# A nanobody against a bacterial mRNA interferase

An arginine stood out on one strand of the target, a bacterial mRNA interferase. Its long stem and charged tip offered a partner both nonpolar and polar contact, in a site that also held aromatic residues, loops and other arginines.

Target sequence: MERGEVWWADLGEPDGSEPGYRRPVVIVQSDAFNRSRLRTVIVVVLMTNLRLLDAPGNVLISAKASGLSRDSVANVSQLVTLDRDFLIERAGRLRGQPLKDLENGLRLVLDL

Starting nanobody sequence: QVQLVESGGGLVQAGGSLRLSCAASGRTSDTEVMGWFRRAPGKEREFVATIKWKDGRTFYTDSVKGRFTISRDHAKNTVSLQMNSLRPEDTAVYYCAASDDEYTGRDVEDYEYWGQGTRVTVSA

Computed backbone of the complex, before any changes:
């Protein structure tokens, strides 16, 4: 797994076998940590409620950029640490400007 | 803004049946998921069932599978929960919930709109 990858995850259950309980996330942990022996990964949750774009730092992620079927919002206030086993299925990978926008949103919400 | 009103709660003997209904009004065109949660005495709200509003896919907590059926009526903007083979442990206040987010699942925190609840009591 690598930074910027978009995954389906079940934040409440590690096997995530029931599709209605899955939600997409973006890996924001650095690749040095992704390649380590850490059992956890830091992610940002994606939402389809586009009204969330009104919150500062949140980022519109197009369906094309994410590999998902719909446009979504990266909700930078939902920065979550997961066990890697909660990542069920890879949908895509953010590259270029969408990833940079997400990084800037995280800097804003974290005051870095 | 979406308003949710539940109905159909009551007292029923174990083994009996009850049908709950939830009417949605207001700005319902963005609704993606509706569902039912319940709160038993002394416990937190827990997931019971959800339905994806547009395609009708349904999801249930394990303890109600085969006994409860969630359904939707697009024309009336209602969701229903048919509860069969009721047990005393099904006693709870049942809440209707709705979300504008397609990826909403079983977590209480994911739902933006809630009804006031309807009481279901199942006697031994």
């Amino acid at each position: 797994m690598e930074r910027g990858e978009v995954w389906w995850a079940d934040l409440g259950e590690p096997d995530g076998s029931e599709p209605g309980y899955r939600r997409p996330v973006v890996i924001v942990q650095s690749d040095a940590f992704n390649r380590s022996r850490l059992r956890t990964v830091i992610v940002v949750v994606l939402m389809t409620n586009l009204r969330l774009l009104d919150a500062p730092g949140n980022v519109l992620i197009s369906a094309k950029a994410s590999g998902l079927s719909r446009d979504s919002v990266a909700n930078v206030s939902q920065l979550v640490t997961l066990d890697r086993d909660f990542l069920i299925e890879r949908a895509g990978r953010l590259r270029g400007q969408p990833l940079k926008d997400l990084e800037n949103g995280l800097r804003l919400v974290l005051d870095l | 803004q979406v308003q949710l009103v539940e109905s159909g709660g009551g007292l029923v003997q174990a083994g009996g049946s009850l049908r709950l209904s939830c009417a949605a009004s207001g700005r319902t065109s963005d609704t993606e998921v509706m569902g039912w949660f319940r709160r038993a005495p002394g416990k937190e709200r827990e997931f019971v069932a959800t339905i994806k509003w547009k395609d009708g896919r349904t999801f249930y907590t394990d303890s109600v599978k085969g006994r409860f059926t969630i359904s939707r009526d697009h024309a009336k903007n209602t969701v229903s929960l048919q509860m069969n083979s009721l047990r005393p442990e099904d006693t709870a206040v049942y809440y209707c919930a709705a979300s504008d987010d397609e990826y909403t699942g079983r977590d209480v925190e994911d739902y933006e709109y809630w009804g006031q609840g309807t009481r279901v009591t199942v006697s031994a």

Every structure and every gain or loss in binding described here was computed, and none was checked by experiment. Residues are numbered sequentially along each chain, without an antibody numbering scheme.

That arginine, Arg23, initially met Tyr103 and Asp110 of the binder's third complementarity-determining region, CDR3. Other acidic binder residues paired with the target's Arg51 and Arg70, while the binder's Phe47 and Phe59 rested against target Tyr21. Each variant was made from, and compared with, the best design so far, called the incumbent.

## CDR3 along Arg23 and the Thr48 loop

With Asp110Phe, the nanobody was expected to be a far stronger binder. The aspartate had formed a salt bridge with target Arg23, whereas the phenylalanine lay against that arginine and also reached the target's Leu11, Val45 and Gln78. Covering this largely nonpolar patch was probably worth more than the charge pair. Elsewhere, hydrogen bonds appeared from the binder's Tyr60 backbone to target Tyr21 and from binder Asp101 to target Thr48. This variant became the incumbent.

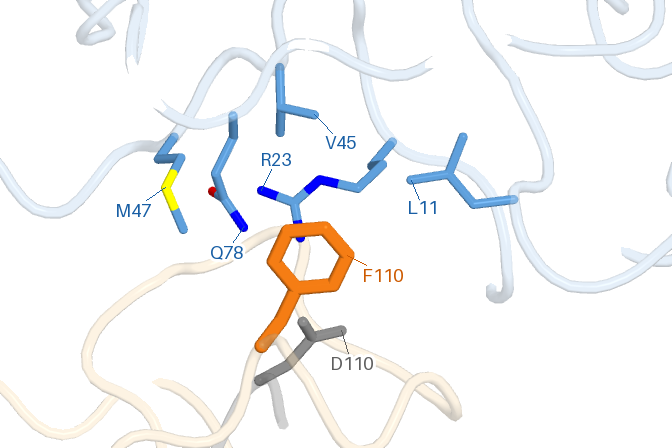
Asp110Phe, with the old side chain in gray, the new one in orange, and target Leu11, Arg23, Val45, Met47 and Gln78 in blue. Here and below, any dashes link polar atoms that lie close in one sampled model; the discussion ignores those that don't recur across predictions.

Asp101Leu + Tyr103Arg ranked far lower. The binder's Asp101 had paired with target Arg23, touched Met47 and hydrogen-bonded to Thr48, while its Tyr103 had nestled among the target's Trp8, Arg23, Pro24 and Thr48. The variant could not be placed reliably on the target. Removing an acid and adding a positive charge beside Arg23 seemed unfavorable, but the two effects could not be separated.

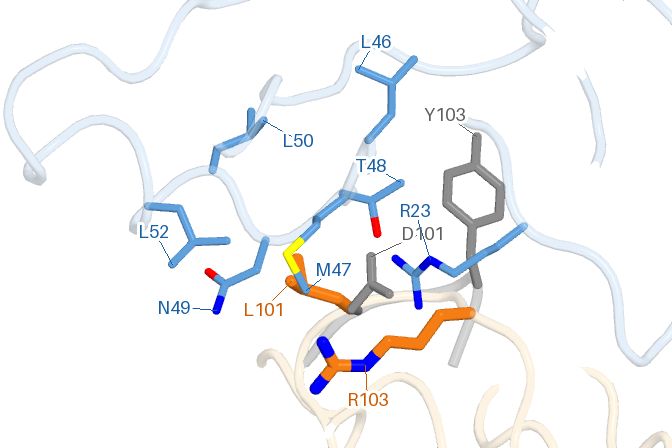
Asp101Leu + Tyr103Arg laid onto the incumbent's pose, near target Arg23, Met47, Thr48 and Asn49.

A far weaker binder was expected from Asp100Ser + Asp101Glu. Binder Asp100 had touched target Asn49 and formed a salt bridge with Arg51. Serine could not supply that charge, and glutamate lengthened the neighboring acid that had fitted between the target's Arg23 and Thr48. No dependable binding geometry emerged, so either change might have been responsible.

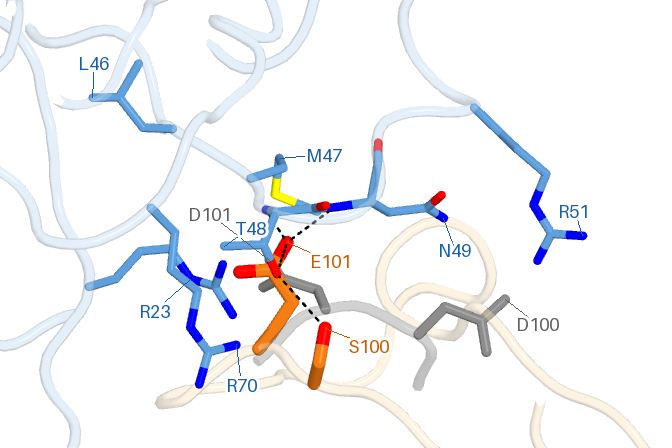
Asp100Ser + Asp101Glu beside target Arg23, Thr48, Asn49 and Arg51.

Glu102Trp ranked far below the incumbent. The glutamate had lain against the target's Thr48 and Arg70, bonding to the first through its own backbone and pairing with the charge of the second. With tryptophan, the complex was too uncertain to interpret. The bulky neutral ring presumably forfeited the salt bridge and may have displaced the backbone too.

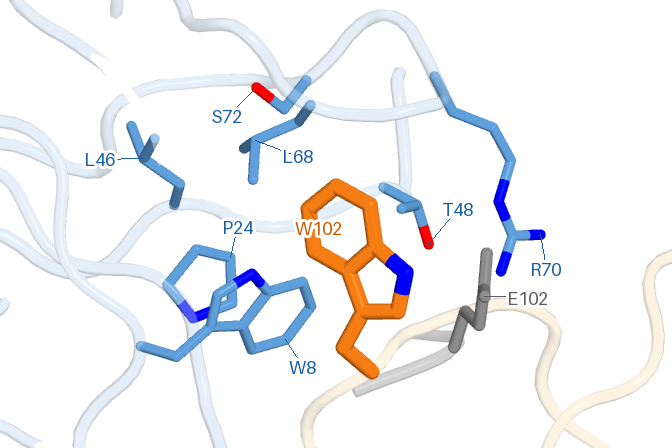
Glu102Trp with target Trp8, Pro24, Thr48 and Arg70.

## The Tyr21 flank and the center of the site

Phe59Tyr + Arg106Phe was expected to be a much weaker binder. In CDR2, Phe59 had covered target Gly20 and Tyr21, but the tyrosine met only Tyr21. At binder position 106, phenylalanine kept the arginine's contacts with target Glu13 and Tyr21 while losing its salt bridge to Asp10. The framework residues Phe47 and Tyr60 also let go of Tyr21, suggesting that the pair of replacements loosened this whole flank.

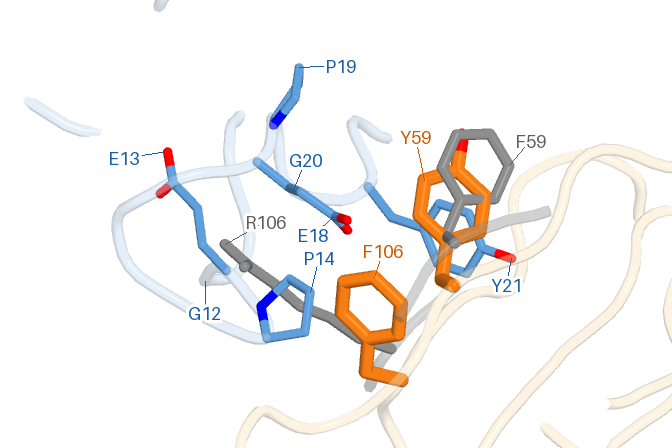
Phe59Tyr + Arg106Phe near target Glu13, Gly20 and Tyr21.

The single replacement Asp101Asn ranked far lower and yielded no trustworthy model of the complex. Asparagine has nearly the shape of aspartate and can still form hydrogen bonds, but it is neutral. The result therefore pointed to the negative charge, and its pairing with target Arg23, as an important part of what this position supplied.

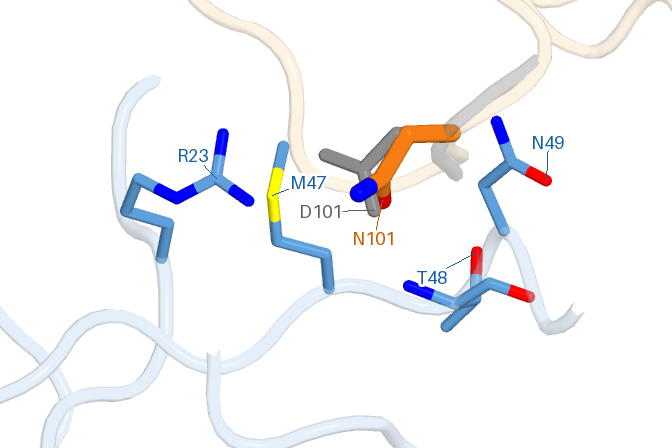
Asp101Asn superimposed on the incumbent's pose, with target Arg23, Met47, Thr48 and Asn49.

## Around Leu11 and Arg23

Thr104Ala + Glu109Arg ranked higher, and both replacements were carried forward. Binder residue 104 only grazed target Arg23 before and after. Glu109 had made no lasting contact, and the arginine replacing it merely brushed the target's Leu11 and Val80. The backbone of binder Tyr103 did gain a hydrogen bond to Arg23, so the loop may have settled better, but the replaced side chains' own contacts explained little.

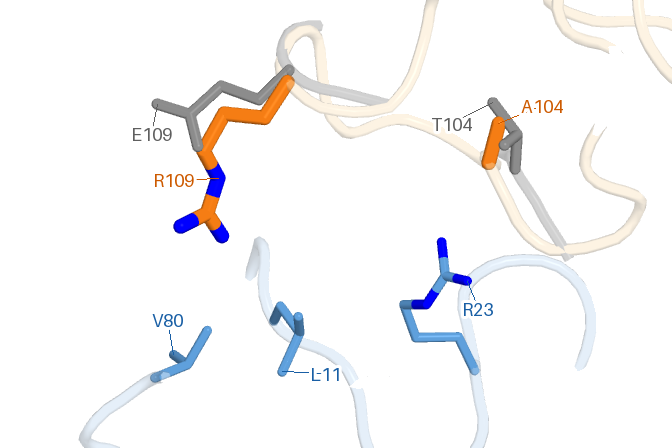
Thr104Ala + Glu109Arg with target Leu11, Arg23 and Val80.

Asp30Ser + Phe110Glu gave what was expected to be a weaker binder. In CDR1, serine lost the aspartate's salt bridge to target Arg51 and found no steady partner. Glutamate at 110 paired with target Arg23 but gave up the ring's contacts with Leu11, Val45 and Met47. This was consistent with a preference for nonpolar coverage there, although the CDR1 change could have contributed.

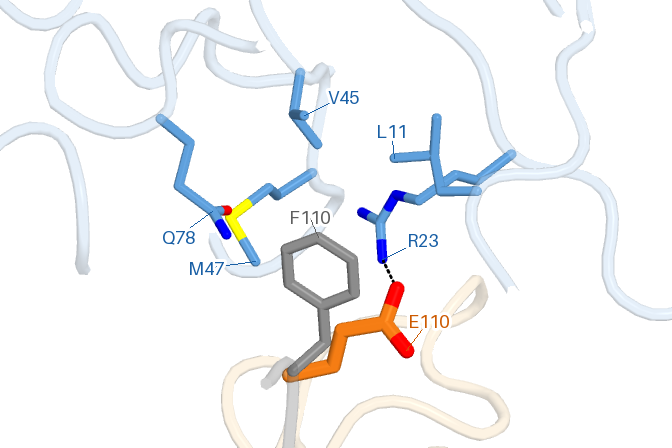
Phe110Glu among target Leu11, Arg23, Val45 and Met47.

Asp107Glu + Phe110Asp ranked below the incumbent. The longer acid at binder position 107 turned a glancing touch on target Leu11 into fuller contact with Leu11 and Gly12, including a hydrogen bond to the Gly12 backbone. Position 110 returned to its original salt bridge, and binder Tyr103 lost its backbone bond to Arg23. Whatever the glutamate added apparently did not repay the loss of the ring.

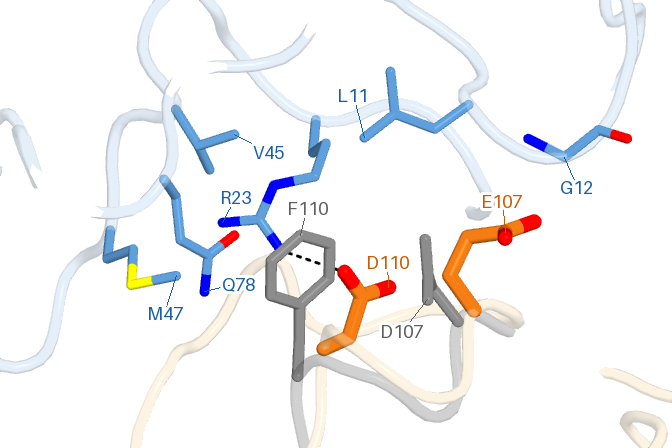
Asp107Glu + Phe110Asp beside target Leu11, Gly12, Arg23 and Met47.

The variant carrying Asp100Glu + Phe110Leu was expected to be a far weaker binder. Its Glu100 retained the salt bridge to target Arg51 and added a hydrogen bond to Asn49. Its Leu110, however, only skimmed the target's Arg23, Met47 and Gln78 and no longer reached Leu11 or Val45. Hydrophobic character alone may be insufficient without the breadth of a ring, though a cost from the longer acid could not be excluded.

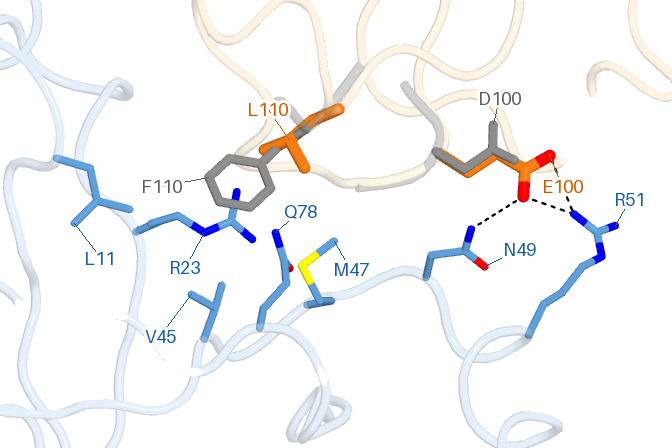
Asp100Glu + Phe110Leu with target Leu11, Arg23, Met47, Asn49 and Arg51.

Ala104Trp + Gly105His ranked much lower. These small CDR3 residues had scarcely met the target, whereas the tryptophan now leaned on its Gly20 and the histidine on its Arg23. Meanwhile, binder Glu32 lost its salt bridge to target Arg70, and binder Phe47 and Tyr60 lost their contacts with Tyr21. The added bulk probably shifted the nanobody, buying local contacts at the expense of established ones.

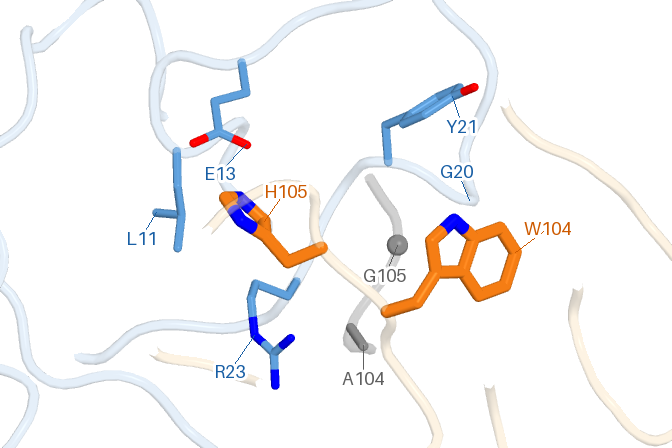
Ala104Trp + Gly105His near target Gly20, Tyr21 and Arg23.

For Asp101Val + Tyr103Ala, the expectation was a far weaker binder. Valine could not reproduce the aspartate's side-chain bonds to the target's Arg23 and Thr48, and alanine was too small to replace the ring beside Trp8 and Pro24. These explanations rested on chemistry alone, because the variant's position on the target remained unresolved.

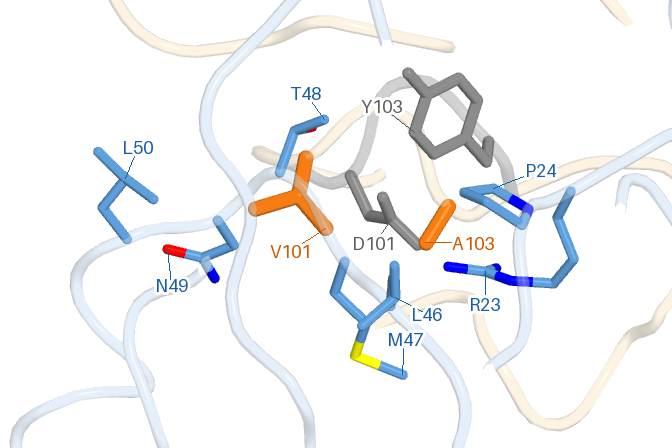
Asp101Val + Tyr103Ala overlaid on the incumbent's pose, with target Arg23, Pro24, Met47 and Thr48.

## From the Leu11 to Tyr21 stretch across to Thr48

Phe59Tyr + Asp107Leu was expected to be a stronger binder and became the incumbent. The tyrosine kept contact with target Gly20 and Tyr21 and extended it to Glu18. The leucine settled against target Leu11 and Gly12, where aspartate had hardly reached. Better surface coverage plausibly outweighed the lost salt bridge between binder Lys65 and target Glu18, though neither replacement could be credited alone. Phe59Tyr had fared badly alongside Arg106Phe, so that earlier loss may have owed more to removing the arginine.

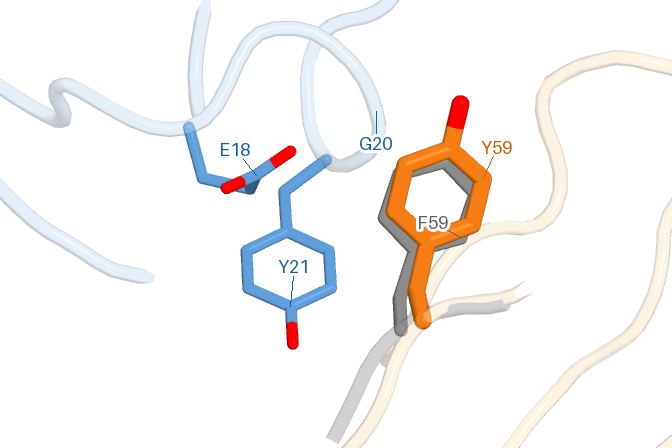
Phe59Tyr beside target Glu18, Gly20 and Tyr21.

On its own, Asp101Glu ranked lower. The glutamate preserved the salt bridge to target Arg23 and the bonding to Thr48, and even reached the backbone of Asn49. However, binder Asp100 no longer lay against Asn49, nor binder Asp30 against Arg51. The extra methylene probably nudged the binder out of its closest fit, implying that length mattered here as well as charge.

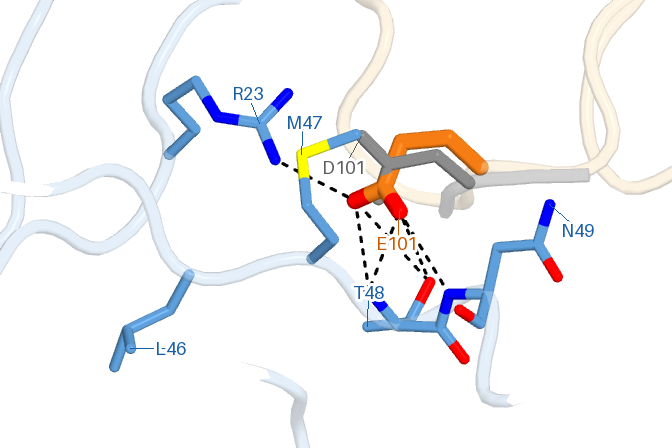
Asp101Glu with target Arg23, Met47, Thr48 and Asn49.

Asp30Thr + Leu107Ile ranked about level with the incumbent, which was retained. Threonine gave up the salt bridge to target Arg51, and isoleucine touched the target's Leu11 and Gly12 more lightly than leucine had. The thinner contacts did not explain the unchanged rank, which suggested some tolerance at both positions.

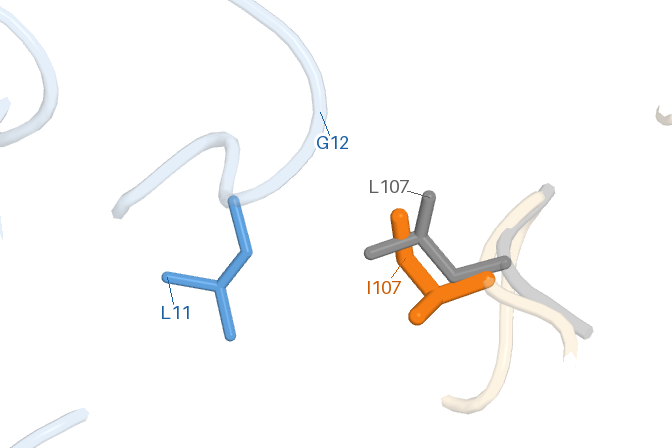
Leu107Ile next to target Leu11 and Gly12.

A weaker binder was expected with Tyr103Phe + Arg106Leu. Phenylalanine preserved the tyrosine's contacts with the target's Trp8, Arg23, Pro24 and Thr48. Leucine rested against target Glu13 and Tyr21 but could not maintain the arginine's salt bridges to Asp10 and Glu13. Lost charge pairing was the likelier cause, in keeping with the Arg106Phe variant, although the missing hydroxyl was never tested separately.

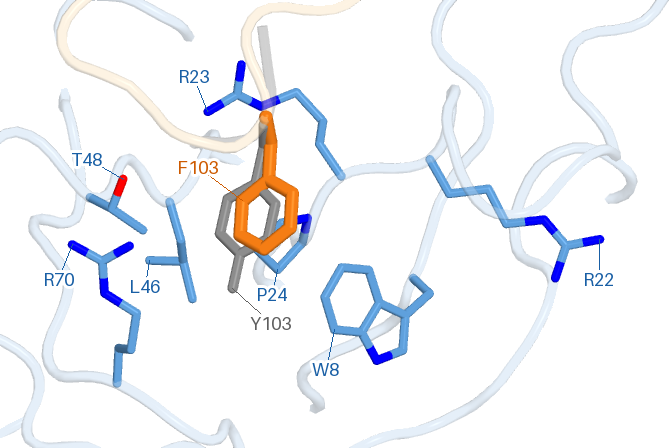
Tyr103Phe among target Trp8, Arg23, Pro24 and Thr48.

Asp101Gly ranked far lower, with no credible bound arrangement. Glycine removed the side chain that had linked the target's Arg23, Met47 and Thr48, and it may also have made CDR3 more flexible. Like asparagine, it indicated that this position needed an acid.

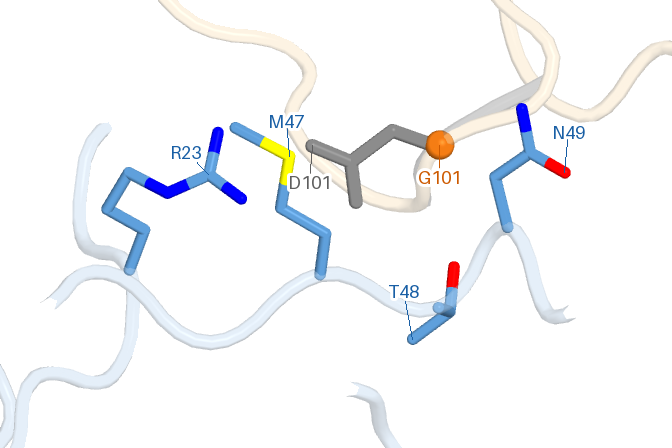
Asp101Gly placed on the incumbent's pose, with target Arg23, Met47, Thr48 and Asn49.

## The interface as a whole

The best design carried Phe59Tyr + Thr104Ala + Asp107Leu + Glu109Arg + Asp110Phe. It was expected to be a far stronger binder than the starting nanobody, and its interface was modelled with confidence. In that model, binder Arg109 formed a hydrogen bond to target Gln78.

Final nanobody sequence: QVQLVESGGGLVQAGGSLRLSCAASGRTSDTEVMGWFRRAPGKEREFVATIKWKDGRTYYTDSVKGRFTISRDHAKNTVSLQMNSLRPEDTAVYYCAASDDEYAGRLVRFYEYWGQGTRVTVSA

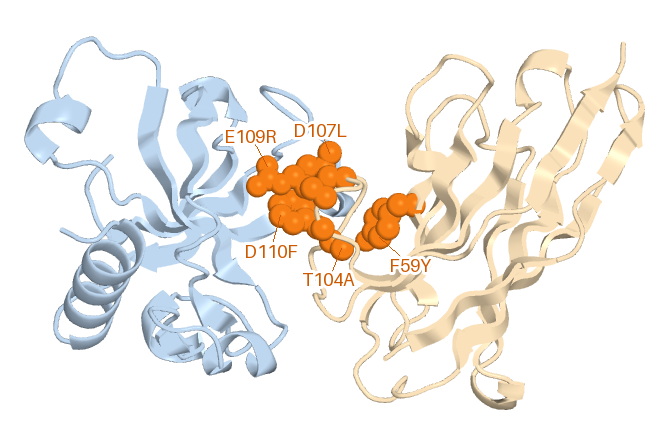
The whole final complex, with the target in pale blue, the binder in pale orange and the side chains that differ from the start as orange spheres.

The predictions favored a CDR3 that met target Arg23 with both charge and nonpolar surface. Single replacements gave the clearest support to a short acid at binder position 101, phenylalanine at 110 against the target's Leu11 and Met47, and glutamate rather than a bulky ring at 102, beside Thr48 and Arg70. Paired replacements suggested, less firmly, aspartate at 100, an aromatic ring at 103, small residues at 104 and 105, and arginine at 106 facing the target's Asp10 and Glu13. Tyrosine at 59, an aliphatic side chain at 107 and arginine at 109 belonged to favorable combinations, while the acid at 30 appeared dispensable.

The same predictions disfavored neutralizing or lengthening the binder's Asp101, crowding positions 104 and 105, and exchanging the ring at 110 for an acid, even one that formed a salt bridge with the target's Arg23.